A phenylalanine set on a strand is the most distinctive residue of this site, with a short loop just before it and a helix rich in charged side chains nearby. The target is ABC-three component system middle component 2 from Enterococcus, or possibly one domain of it, and the binder is a 76-residue minibinder.

Target sequence: MKTKPFNSNTEISLRILLTLLCNQSNTNLTTDRIAILDFVTIYSREFGISENSLHGDNDFSFTEYATRRKQINENIKQLVLKRLIKISATDNGFTYSITEAGKKVAKSLSSEYAKQYLYYANLAKEYVQNKSETDIARLIAEESARALRRR

Starting binder: SEDKEGIKEALEYIKNANFSDLMKKIASNLDEEYLKEIGKGVKKIKTTDKKERKKQIRKVVGKILIKAYLESDDDQ

Backbone model:
């Protein structure tokens, strides 16, 4: 299979479930935090937290981040409606957590991709753990600038 | 109607609550059907303890803001 889109709605939904599975102890998972975690997971090499990146040698870009964030938001609403994740209204806005049904779906993912995603997602969790969204936005901008200088 | 007093109490709570900008925007645009649901929910609260009543109002308001968000096409 030569060209399979890795950002289909199904794929994005499964990645959201895996991200929430990895981050169950975090009670402040907004859409923005989830998008940041997914992005750092996928481009873990570019952030310097692993030797390899999950999605191969694709170039990092801010355009992709903005598109990804929008797709994540759309898929989050669908996952809430399917009761695979739970939404809460908090002082930090709407936050999300995985349900027992969502855990069953996420744990049923036994593919090599799912195992690799979980490995990098745990690294991303540690990387983002004590950083603000402002800190991460700055880091994304710095990594994008470095990528542009490499051409 | 009797719902008006519950709605007034909930709106006072929203005014003073530490909600996000998105949640405040949703609250300010609630149509009559959502406001009626808030009023009904607040009317069911039986406690006279101020702290507990405030917590229960928060739950009622929070549920309706979530419902309004999920049913809207708004995107942040």

Every structure and outcome here is a model's prediction, and none is an experimental finding.

The phenylalanine is target F94. At the start, the binder surrounds it with L22, M23 and I26 from helix 2 and I66 and Y69 from helix 4. The binder's tail lies by target N73 and K77. Each mutant is made from the working design, the best so far, and replaces it only by ranking higher.

## Mutant 1: helix 4

What follows from L to M at position 65 and L to Y at position 70 of the binder?

Prediction: The mutant ranks far lower. Binder L65 only grazes target F94, while L70 rests against target K77 and V80. The mutant cannot be placed reliably on the target. Tyrosine may be too bulky for the leucine's spot, but the two effects cannot be separated.

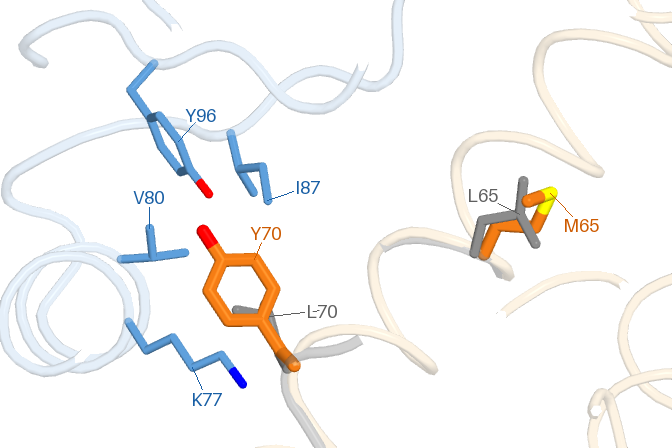
L to Y at position 70 and L to M at position 65, overlaid on the earlier pose near target K77, V80, I87 and Y96, with old side chains gray, new ones orange and target residues blue. Each close-up shows one of several predicted models, with close polar atoms joined by dashes; the text goes by what most predictions agree on, which may be fewer bonds.

## Mutant 2: loop and helix 4

How does the binder fare with S to G at position 20, Y to Q at position 69 and L to A at position 70?

Prediction: The calculation strongly disfavors it. Binder Y69 hydrogen-bonds to target N73 and lies against K77, I87 and F94, whereas binder S20 merely brushes the target's loop. No dependable pose emerges, plausibly because shrinking both Y69 and L70 removes much nonpolar surface.

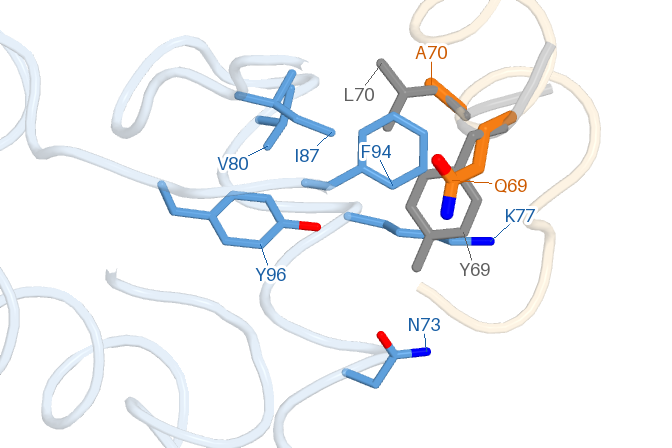
Y to Q at position 69 and L to A at position 70, overlaid on the earlier pose near target N73, K77, V80 and F94.

## Mutant 3: position 62

What does G to D at position 62 do?

Prediction: The ranking is about the same. The aspartate reaches target A89, which glycine hardly meets. Binder D75 gains a salt bridge to target R69, while binder M23 loses touch with target A89, so gains and losses may cancel.

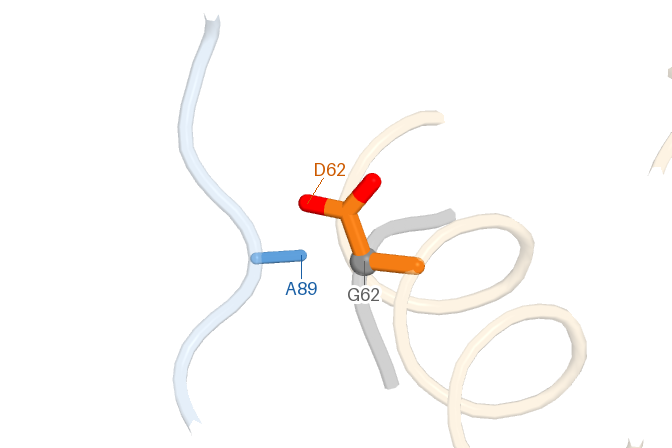
G to D at position 62, beside target A89.

## Mutant 4: position 66

What comes of I to F at position 66?

Prediction: It ranks far lower. In helix 4, binder I66 nestles against target I87, S88, A89 and F94, and with phenylalanine the binder's placement becomes uncertain. This lone mutation suggests that shape matters here as well as nonpolar character.

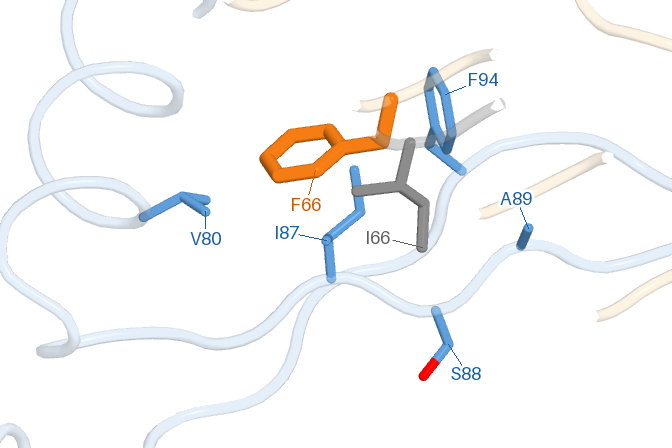
I to F at position 66, among target V80, I87, S88, A89 and F94.

## Mutant 5: positions 66 and 69

What about I to P at position 66 with Y to N at position 69?

Prediction: The pair is heavily disfavored. Both original side chains cover target I87 and F94, and no trustworthy complex is found without them. Proline tends to break helices and asparagine is short and polar, so either could be responsible.

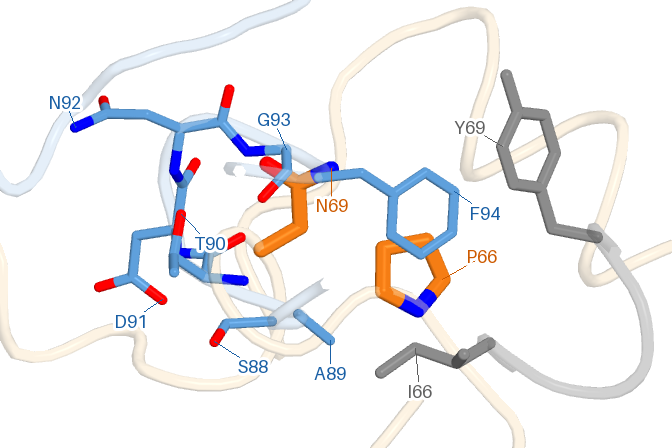
I to P at position 66 and Y to N at position 69, overlaid on the earlier pose near target residues S88 to F94.

## Mutant 6: loop and helix 2

Where do N to Q at position 18 and I to T at position 26 leave the design?

Prediction: It ranks lower. Binder position 18 draws back from target D91, and the smaller, more polar T26 scarcely reaches target F94. Binder L65 moves against that ring, but D74 loses its backbone hydrogen bond to target K77. Looser packing is a likely cause.

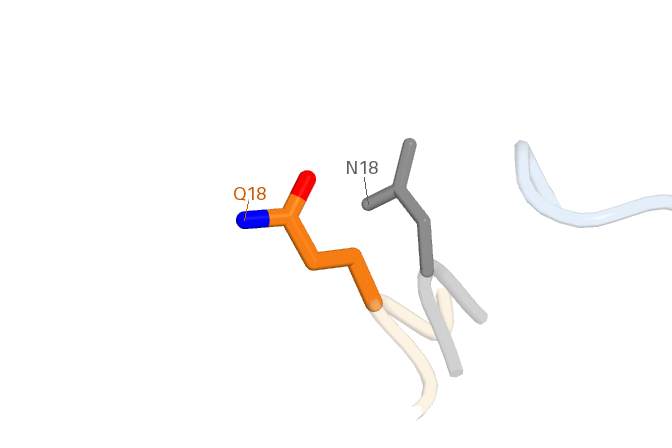
N to Q at position 18, with the old binder overlaid on the new pose and no target residue near enough to draw.

## Mutant 7: position 72

What is the effect of S to D at position 72?

Prediction: The ranking hardly moves. In the tail, binder S72 only skims target K77, and aspartate finds no lasting partner despite its opposite charge. Binder D74's backbone bond to that lysine also goes, apparently at little cost.

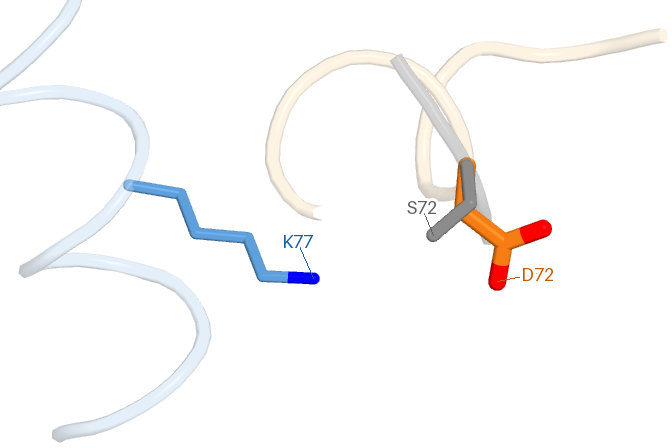
S to D at position 72, near target K77.

## Mutant 8: positions 18 and 20

How do N to K at position 18 and S to T at position 20 compare?

Prediction: The mutant ranks higher and becomes the working design. In the binder's loop, K18 keeps the contact with target D91, and T20 settles against target N92, which serine only brushes. A positive charge near D91 may help, though no salt bridge appears, and so may threonine's extra methyl.

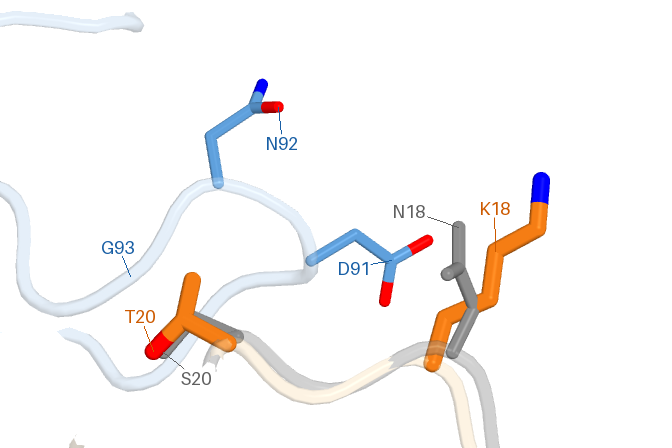
S to T at position 20 and N to K at position 18, facing target D91, N92 and G93.

## Mutant 9: positions 23 and 63

What happens with M to Q at position 23 and K to E at position 63?

Prediction: The calculation favors the pair, and both are carried forward. Binder Q23 gives up methionine's contact with target A89, stays against G93 and F94, and hydrogen-bonds to the backbone of T90. Its amide seems suited to this polar edge. Binder position 63 has no steady target contact either way, though an indirect contribution is possible.

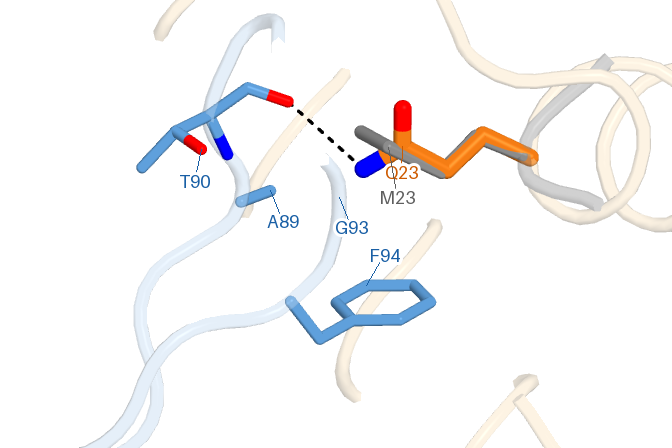
M to Q at position 23, beside target A89, T90, G93 and F94.

## Mutant 10: positions 19, 21 and 62

What results from F to Y at position 19, D to A at position 21 and G to D at position 62?

Prediction: This mutant ranks higher, and all three mutations join the working design. Binder D62 again meets target A89, L22 leaves target F94, and positions 19 and 21 stay clear of the target. Since D62 alone makes little difference in the starting design, the contacts do not explain the gain.

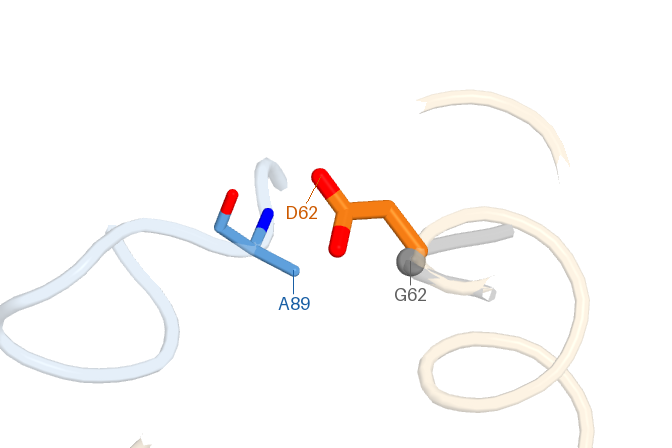
G to D at position 62, next to target A89.

## Mutant 11: helix 4 and tail

How does the design respond to R to H at position 58, L to M at position 70 and S to G at position 72?

Prediction: It ranks far lower. Binder R58 forms a salt bridge with target D91, which the shorter, mostly neutral histidine loses. Binder M70 trades target I87 for L81. In the tail, positions 72 and 74 lose backbone bonds to target K77, and D75 loses its salt bridge to target R69. These polar losses seem to outweigh new packing of binder L22 and L65 against target F94.

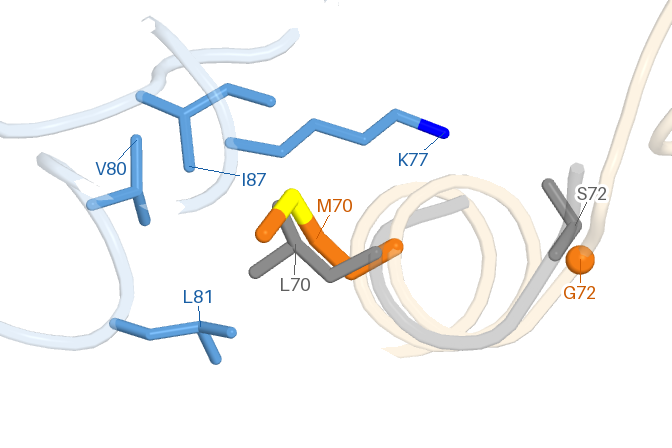
L to M at position 70 and S to G at position 72, near target K77, V80, L81 and I87.

## Mutant 12: positions 7 and 74

What do I to V at position 7 and D to L at position 74 bring?

Prediction: The ranking is essentially unchanged. Binder position 7, in helix 1, stays off the target. Position 74 bonds to target K77 through its backbone, which leucine does just as aspartate does.

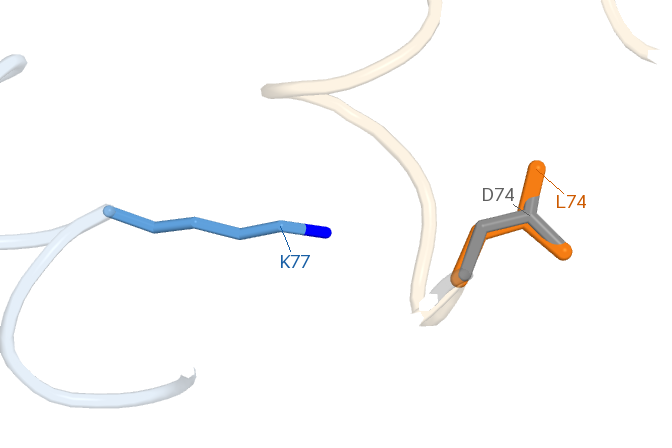
D to L at position 74, beside target K77.

## Mutant 13: positions 26 and 75

What follows I to M at position 26 and D to E at position 75?

Prediction: The calculation disfavors the mutant. Binder M26 still touches target F94, but E75 loses aspartate's salt bridge to target R69 and hydrogen bond to N73. It sits instead near target E74, where like charges may repel. Binder Q23 also loses its bond to target T90.

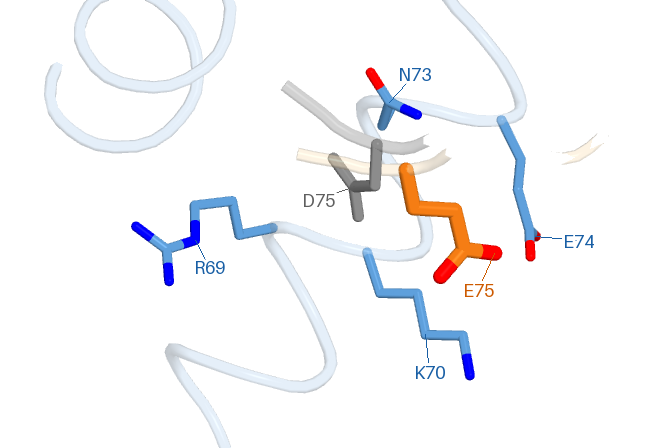
D to E at position 75, near target R69, K70, N73 and E74.

## Mutant 14: positions 18 to 20

What if K to N at position 18, Y to F at position 19 and T to S at position 20 restore the starting loop?

Prediction: The mutant ranks far lower. Binder N18 still meets target D91, F19 grazes it, and S20 eases away from target N92. Farther off, binder D75 loses target R69 and Q76 loses target F94, although L22 regains that ring. The loop may influence how the whole binder sits.

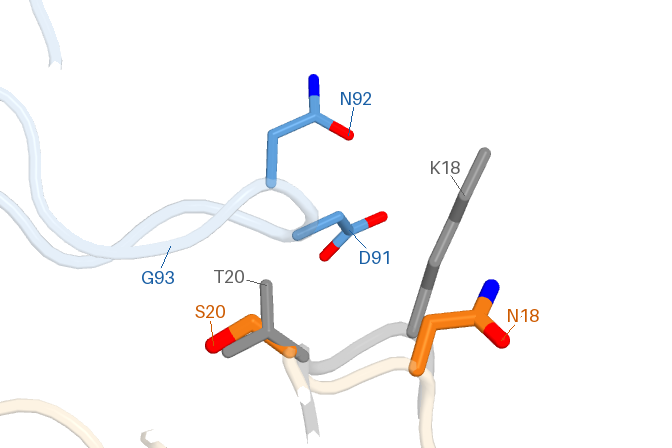
T to S at position 20 and K to N at position 18, facing target D91, N92 and G93.

## Mutant 15: position 74

What does D to L at position 74 do alone?

Prediction: It is neither favored nor disfavored. The backbone bond to target K77 persists, suggesting that the binder's negative charge here is dispensable.

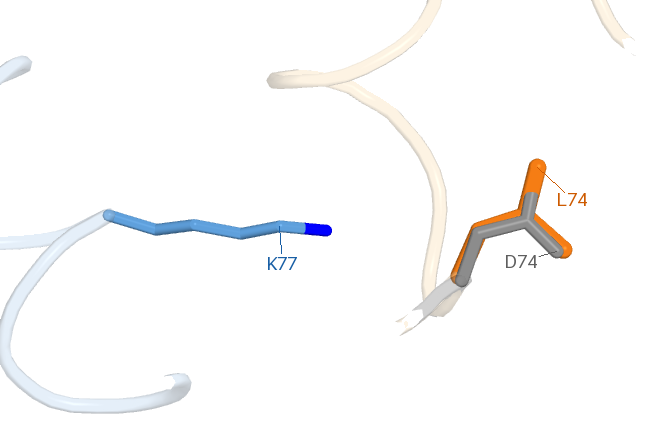
D to L at position 74, with target K77.

## Mutant 16: positions 28 and 75

How do S to A at position 28 and D to S at position 75 fare?

Prediction: They rank lower. Binder position 28 is off the interface, while the short, uncharged S75 lets go of target R69 and N73. Binder D74 and Q76 also lose their holds on the target, though L22 returns to target F94. Aspartate probably anchors the tail.

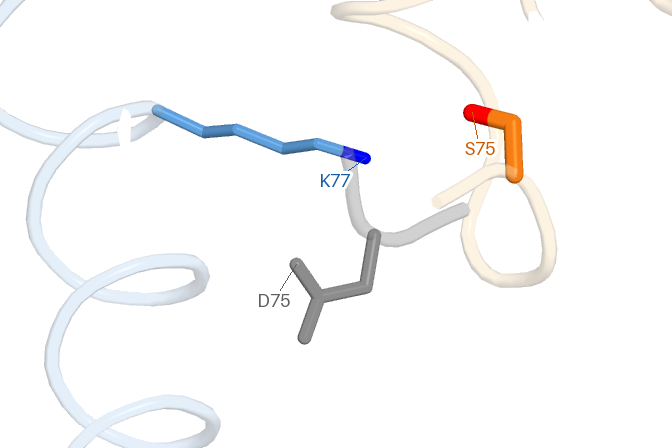
D to S at position 75, near target K77, with the old binder overlaid on the new pose.

## Mutant 17: positions 23 and 69

What comes of Q to Y at position 23 and Y to F at position 69?

Prediction: The pair is strongly disfavored. Binder Y23 adds contact with target A89 and backbone bonds to target G93 and F94. Binder F69 keeps its packing but, lacking a hydroxyl, loses the bond to target N73. Binder I66 slips from target S88, and the tail loses its salt bridge and its bond to target F94. Either the missing hydroxyl or the bulk of Y23 could unsettle the fit.

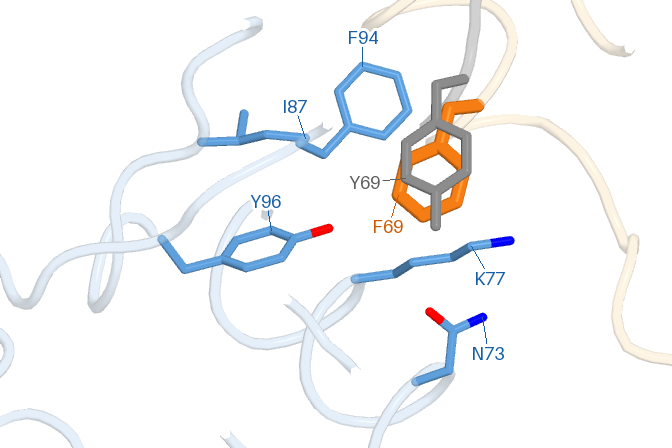
Y to F at position 69, among target N73, K77, I87, F94 and Y96.

## Mutant 18: position 17

What does A to S at position 17 change?

Prediction: The calculation favors it, and it enters the working design. Neither residue steadily touches the target from this loop position. Binder R58 gains a hydrogen bond to the backbone of target A89, while T20 leaves target N92, so the benefit is presumably indirect.

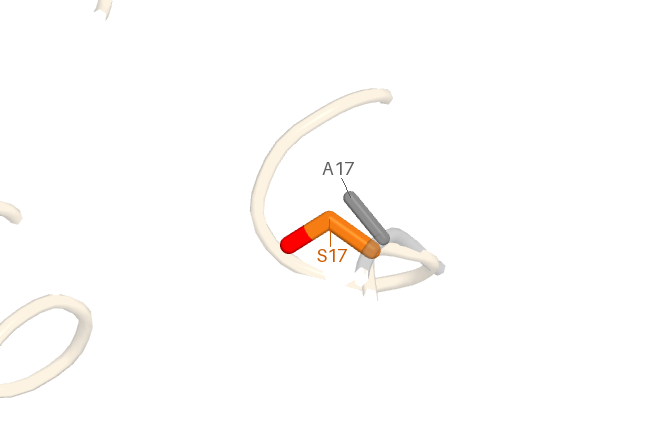
A to S at position 17, with no target residue near enough to draw.

## Mutant 19: positions 23 and 62

What happens with Q to D at position 23 and D to E at position 62?

Prediction: The mutant ranks far lower. Binder Q23 bonds to the backbone of target T90 and D62 lies against target A89, but the mutant yields no reliable pose. Aspartate is shorter than glutamine and cannot donate a hydrogen bond, while glutamate may crowd A89.

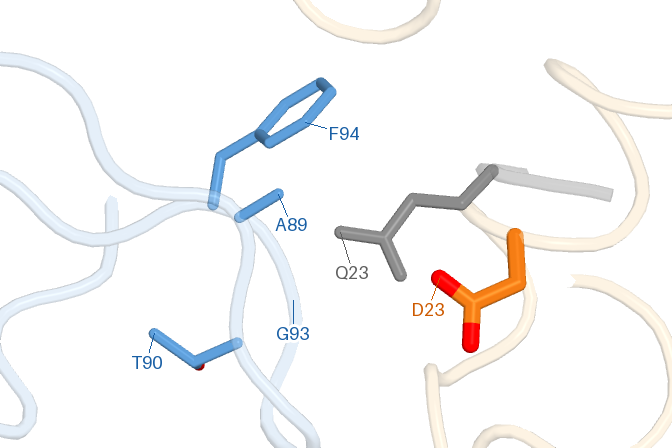
Q to D at position 23, near target A89, T90, G93 and F94.

## What this target wants

The best design is mutant 18, which ranks far higher than the start and has a confidently predicted interface. It carries S17, K18, Y19, T20, A21, Q23, D62 and E63.

Final binder: SEDKEGIKEALEYIKNSKYTALQKKIASNLDEEYLKEIGKGVKKIKTTDKKERKKQIRKVVDEILIKAYLESDDDQ

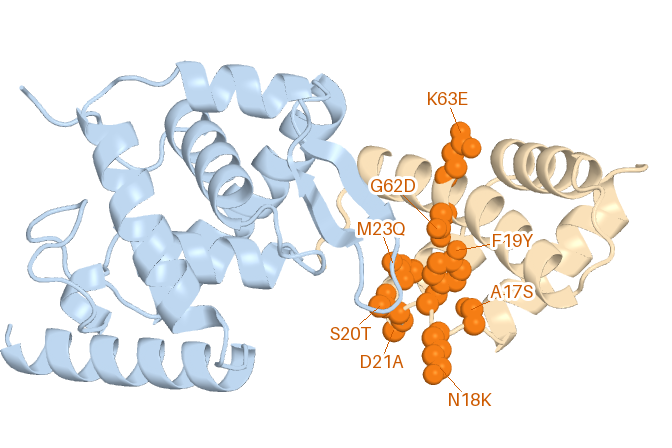
The final complex, with the target pale blue, the binder pale orange and side chains that differ from the start as orange spheres.

The predictions favor a closely fitted nonpolar center. Binder I66 covers the target's strands and I26 touches target F94. Binder Y69 combines ring packing with a hydrogen bond to target N73, and L70 rests against target K77 and V80. Only I66 is shown to be sensitive by a lone mutation; the others always change in company.

Around that center, they favor polar side chains of the right reach: binder Q23 for the backbone of target T90, R58 for target D91, and D75 for target R69, with Q76 holding the backbone of target F94. The binder loop does best with S17, K18, Y19 and T20, perhaps partly indirectly. Binder position 62 accepts aspartate, and position 74, which bonds through its backbone, tolerates leucine.

The calculations argue against an aromatic ring or proline at binder position 66, replacing Y69 or L70, tyrosine or aspartate at position 23, and lengthening or neutralizing D75.